# Changing a nanobody against an XRE family regulator

The target is an XRE family transcriptional regulator from Pseudonocardiales, possibly a single domain of it: MSEDWAAVAKAINMRVNELGWRQRELAERSHVSQAIVRELQHHTVERRRSARTLEALSTTLGWHPQHLLAVLQNRTPPHPDEPTDDGHELWSRLDALEQRLAEITDRLEDVQTSLATVVEHVKPKR

The starting binder is a nanobody, numbered sequentially along its chain: QVQLVESGGGLVQVGGSLRLSCVVSGSYSRYSVVGWYRQAPGKRREMVADITGDGSTSYAGSVKGRFTISRDNAKKTSYLQMNNVKPEDTGVYYCRLVGLLDYWGQGTQVTVSS

Nothing here is measured in a lab: every structure and outcome is a computed prediction.

## 1. S32H and D50F

Where does the mutant with S32H in CDR1 and D50F in CDR2 land relative to the starting design?

Result: Below it, in the prediction. Both side chains become bulkier rings, and binder position 50 loses its negative charge. Neither design has a reliable placement on the target, so contacts cannot explain the drop.

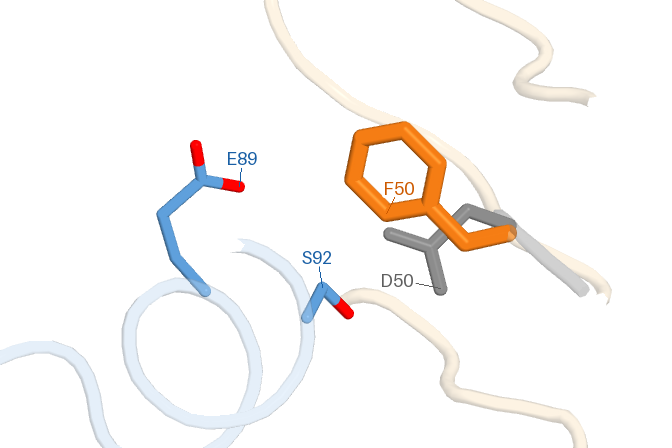
D50F near target Glu89 and Ser92, with the old binder overlaid on the new pose and, as in every close-up, the old side chain gray, the new one orange and target residues blue. Throughout, dashed lines are the polar contacts of just the one model drawn; the text goes by what most predictions agree on, which may be fewer bonds.

## 2. Y31V and I51Q

What would you expect Y31V in CDR1 and I51Q in CDR2 to do to binding?

Result: Weaken it, by prediction. The binder trades an aromatic ring for a small branched side chain, and a hydrophobic residue for a polar one. Its placement stays uncertain, leaving the cause unknown.

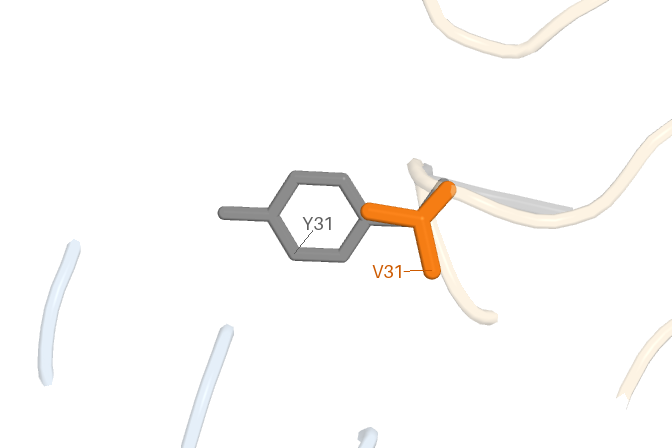
Y31V, with the old binder overlaid on the new pose and no target residue near enough to draw.

## 3. S27T and D102G

Does the mutant with S27T in CDR1 and D102G in CDR3 bind more or less avidly than the best design so far?

Result: Less avidly, as modelled. Threonine adds a methyl group, while glycine removes a charge and loosens the backbone. There are no dependable contacts to interpret.

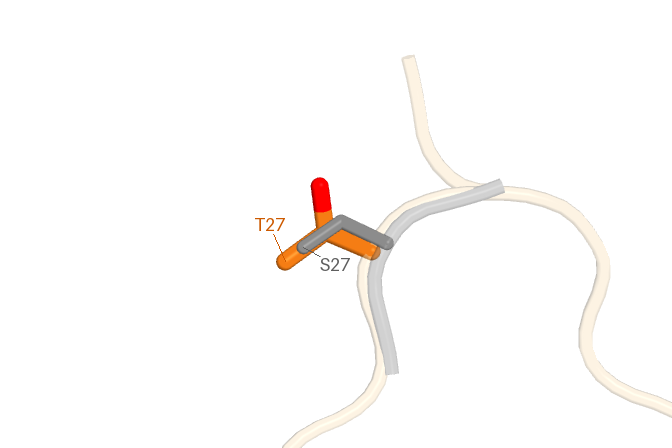
S27T, with the old binder overlaid on the new pose and no target residue within drawing range.

## 4. L100V

How does binding shift, if at all, with L100V in CDR3?

Result: Predicted binding shifts downward. This lone change shortens a hydrophobic side chain. Valine fares worse than leucine here, but the uncertain structures do not show why.

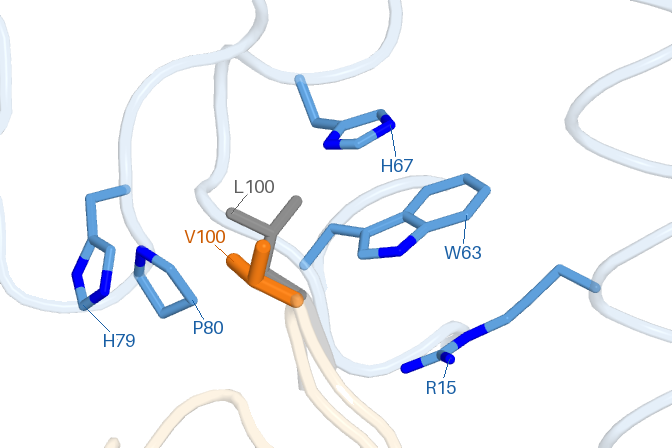
L100V with target Arg15, Trp63, His67, His79 and Pro80.

## 5. S29L and L100V

Is S29L in CDR1, combined with L100V, deleterious to binding?

Result: Yes, the pair is predicted to be deleterious. Adding a hydrophobic leucine to CDR1 does not make up for the valine, and the binder still finds no settled position.

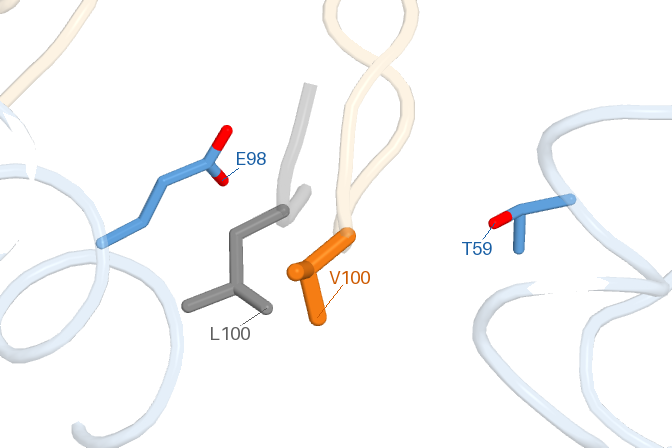
L100V with target Thr59 and Glu98, the old binder overlaid on the new pose.

## 6. V33N

Is V33N in CDR1 harmful or helpful?

Result: Harmful, the prediction suggests. A polar amide replaces a small hydrophobic side chain, with no trustworthy contacts before or after. The starting design remains the best design so far.

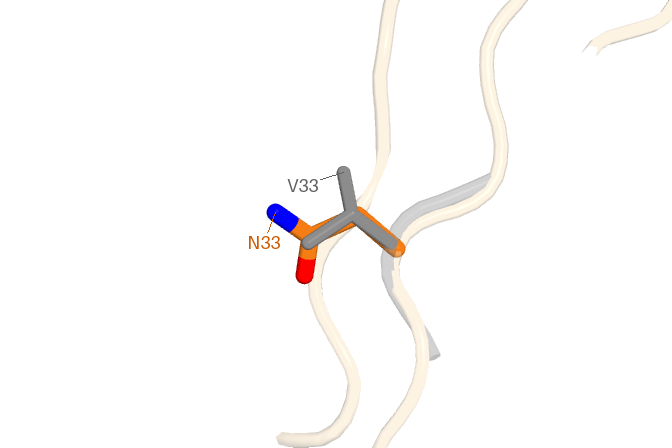
V33N, with the old binder overlaid on the new pose and no target residue close enough to show.

## 7. V33I and L100Y

Where does the mutant with V33I in CDR1 and L100Y in CDR3 land relative to the best design so far?

Result: Far above it, in the prediction, and both changes are carried forward. A well-defined complex now appears. Binder Ile33 nestles against target Leu19, Trp21, Leu61 and Gly62, while binder Tyr100 rests on target His79 and Pro80.

Isoleucine's extra carbon may help fill this hydrophobic patch, and tyrosine's flat ring suits the histidine and proline rings. Since the changes arrive together, neither earns the credit alone.

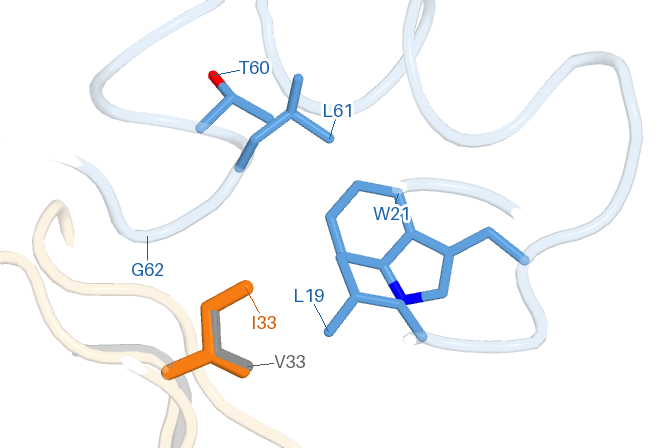
V33I with target Leu19, Trp21, Thr60, Leu61 and Gly62, the old binder overlaid on the new pose.

## 8. S27R and S56A

What would you expect S27R in CDR1 and S56A in CDR2 to do to binding?

Result: Weaken it greatly, by prediction. Beforehand, binder Ser27 only grazes target Asp81, and binder Ser56 hydrogen-bonds to target Arg29 through both backbone and side chain. The mutant has no reliable placement. Alanine lacks the hydroxyl for the side-chain bond, and arginine may be too bulky despite the nearby acid. Either could be responsible.

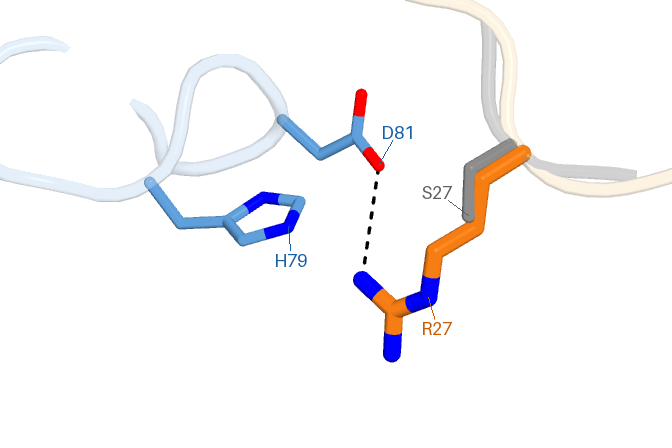
S27R with target His79 and Asp81.

## 9. I33L and T57Y

Does the mutant with I33L in CDR1 and T57Y in CDR2 bind more or less avidly than the best design so far?

Result: Much less avidly, as modelled. Binder Ile33 sits in the target's Leu19 and Trp21 patch, and binder Thr57 brushes target Arg29, but the mutant's position is uncertain. Leucine matches isoleucine in size and branches differently, so shape may matter. The large tyrosine could equally be the cause.

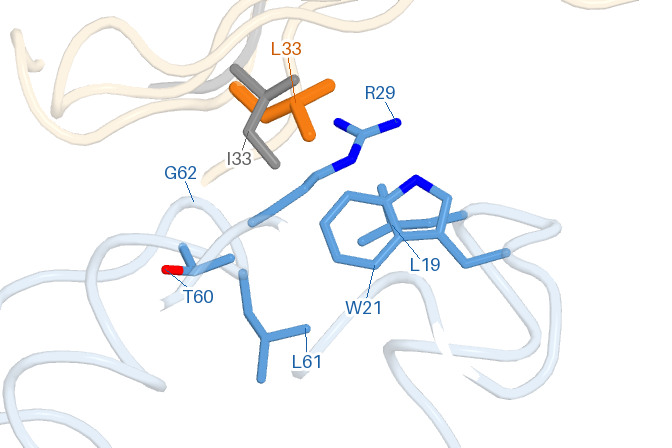
I33L with target Leu19, Trp21, Arg29, Thr60, Leu61 and Gly62.

## 10. G99D

How does binding shift, if at all, with G99D in CDR3?

Result: Predicted binding shifts sharply downward. The backbone of binder Gly99 hydrogen-bonds to target Arg15, and with aspartate the defined complex is lost. An acid beside an arginine looks attractive, but this spot probably needs glycine's small size or backbone freedom.

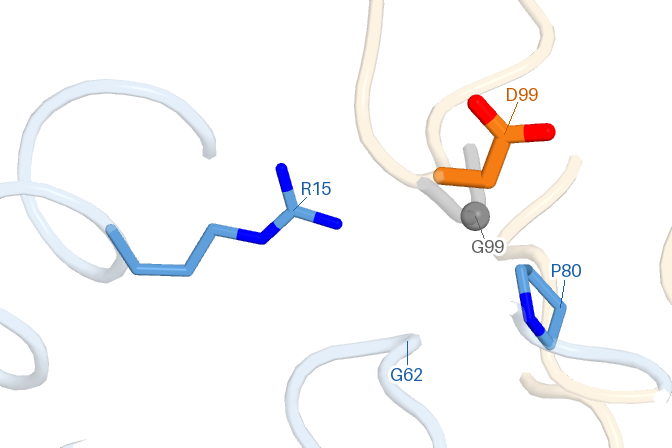
G99D with target Arg15, Gly62 and Pro80.

## 11. Y31H and Y100I

Is the combination of Y31H in CDR1 and Y100I in CDR3 deleterious to binding?

Result: Yes, severely so in the prediction. Binder Tyr31 lies against target Thr59 and Pro65, and binder Tyr100 against target His79 and Pro80. With a smaller ring at one position and none at the other, the binder no longer docks convincingly. Lost aromatic surface is a plausible cause, though the effects cannot be separated.

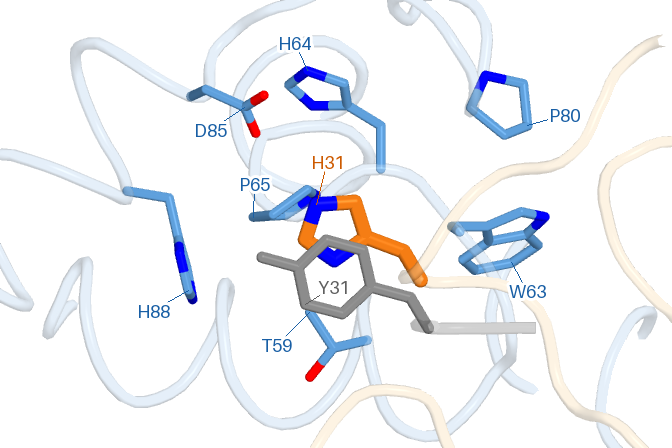
Y31H with target residues including Thr59, Trp63, His64, Pro65 and Pro80.

## 12. I33Q and R96W

Are I33Q in CDR1 and R96W in CDR3 harmful or helpful together?

Result: Very harmful, the prediction suggests. Glutamine puts a polar group where binder Ile33 meets hydrophobic target residues. Tryptophan removes the long, flexible side chain with which binder Arg96 hydrogen-bonds to the backbone of target Glu18. Either loss could explain why the mutant has no dependable placement.

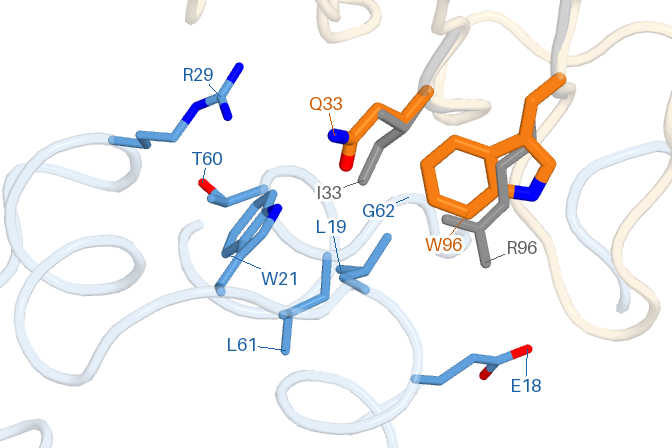
I33Q and R96W overlaid on the earlier design's pose, with target residues including Glu18, Leu19, Trp21 and Leu61.

## 13. T52L

Where does the mutant with T52L in CDR2 land relative to the best design so far?

Result: Above it, in the prediction, and the change is kept. Binder Thr52 makes only glancing contact with target Trp21, Arg29 and Thr60, whereas Leu52 fits snugly against them. Its longer nonpolar side chain probably covers the tryptophan ring and the arginine's hydrocarbon stem better. Binder Ser56 loses its hydrogen bonds to target Arg29, so those bonds appear dispensable in this design.

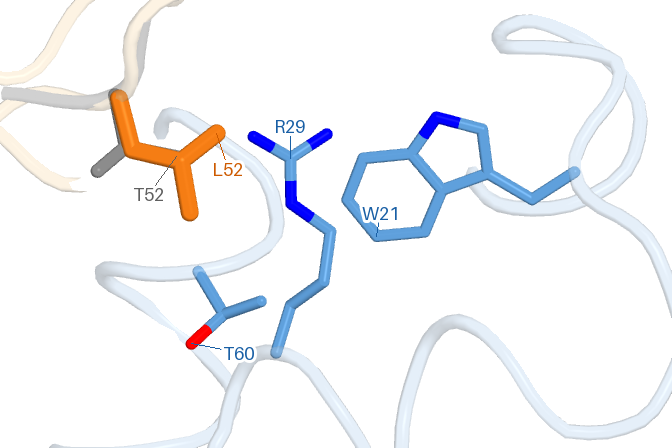
T52L with target Trp21, Arg29 and Thr60, the old binder overlaid on the new pose.

## 14. L52W and V98Y

What would you expect L52W in CDR2 and V98Y in CDR3 to do to binding?

Result: Weaken it greatly, by prediction. Binder Leu52 already fits against target Trp21, Arg29 and Thr60, and binder Val98 against target Leu19. With large aromatics in their places, the model cannot position the binder reliably. One or both rings may exceed the available room.

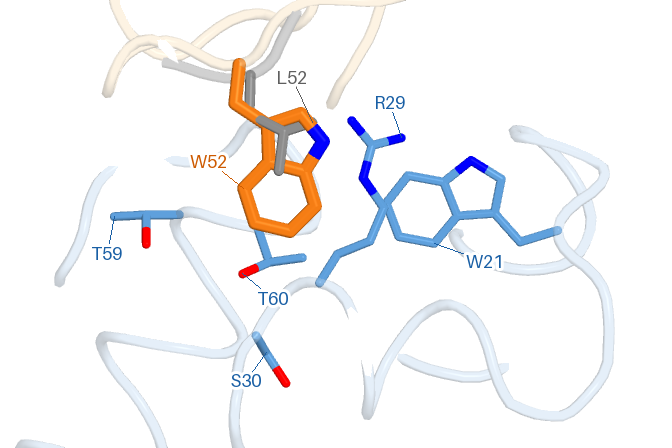
L52W overlaid on the earlier design's pose, with target Trp21, Arg29, Ser30, Thr59 and Thr60.

## 15. R30K and Y31H

Does the mutant with R30K and Y31H, both in CDR1, bind more or less avidly than the best design so far?

Result: About equally avidly, as modelled, and the changes are not kept. Binder Arg30 only skims target Thr84, and Lys30 has no steady partner. Binder His31 retains tyrosine's contact with target His64 and Pro65 but loses its hydrogen bond to Thr84.

The ring therefore seems to matter more than that bond. This also casts suspicion on Y100I in mutant 11, although that design lacks Leu52.

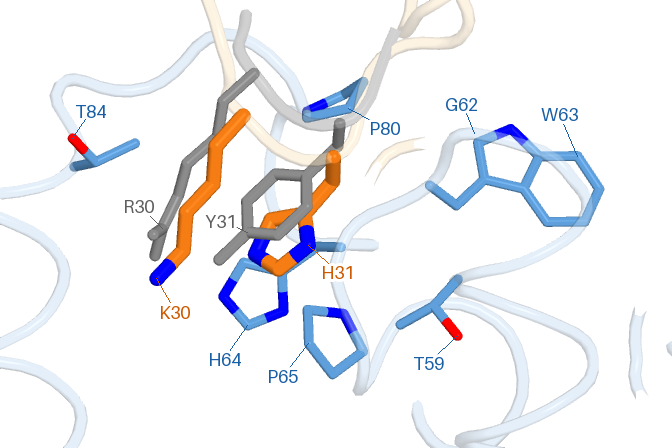
Y31H and R30K with target residues including Trp63, His64, Pro65 and Thr84.

## 16. S29D and V34A

How does binding shift, if at all, with S29D and V34A, both in CDR1?

Result: Predicted binding shifts upward, and both changes are carried forward. Binder Ser29 rests on target Pro80, hydrogen-bonds to its backbone, and uses its own backbone to bond to target Asp81. Asp29 keeps only the packing against Pro80, which binder Tyr31 now also reaches. Neither Val34 nor Ala34 touches the target steadily.

The loop may settle into a better fit, but the contacts do not clearly explain the gain or assign it to either change.

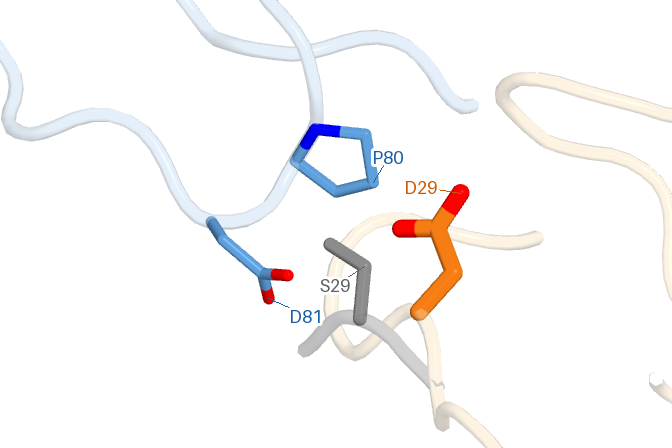
S29D with target Pro80 and Asp81.

## 17. T57Q and Y100S

Is the combination of T57Q in CDR2 and Y100S in CDR3 deleterious to binding?

Result: Yes, it is predicted to be deleterious, and is not kept. Binder position 57 just brushes target Arg29 with either side chain. Binder Ser100 only grazes target Arg15 and Pro80, where tyrosine lies firmly on His79 and Pro80. Binder Asp102 gains contact with target Glu18, evidently without making up the difference. The missing ring is the likelier cause, though it is not tested alone.

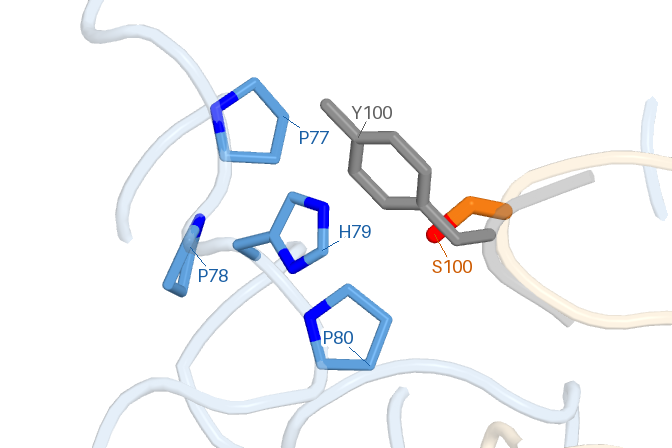
Y100S with target Pro77, Pro78, His79 and Pro80.

## The final design

Mutant 16 is the best overall, carrying S29D, V33I, V34A, T52L and L100Y. It has a confidently modelled interface and is predicted to bind far better than the start.

Final sequence: QVQLVESGGGLVQVGGSLRLSCVVSGSYDRYSIAGWYRQAPGKRREMVADILGDGSTSYAGSVKGRFTISRDNAKKTSYLQMNNVKPEDTGVYYCRLVGYLDYWGQGTQVTVSS

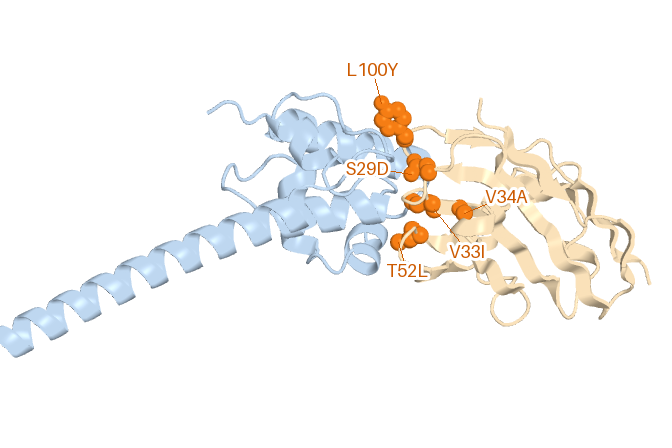
The whole final complex, with the target pale blue, the binder pale orange and side chains that differ from the start as orange spheres.

## What this target wants

The predictions favor medium-sized hydrophobic side chains around target Leu19 and Trp21. Binder Ile33 covers those residues along with Leu61 and Gly62, binder Leu52 meets Trp21, Arg29 and Thr60, and binder Val98 meets Arg15 and Leu19.

They also favor rings against the target's proline-containing loops. Binder Tyr100 lies on His79 and Pro80, and binder Tyr31 on Trp63, His64, Pro65 and Pro80, with histidine apparently tolerated at position 31. Binder Asp29 adds contact with Pro80.

Polar contacts complete the modelled interface. Binder Asp50 forms a salt bridge with target Arg29, binder Arg96 hydrogen-bonds to the backbone of target Glu18, and the backbone of binder Gly99 bonds to target Arg15.

The clearest predicted change to avoid is aspartate in place of binder Gly99. The predictions also disfavor polar residues at binder position 33, losing the ring at 100, and large aromatics at 52 and 98, though these warnings rest mostly on paired changes.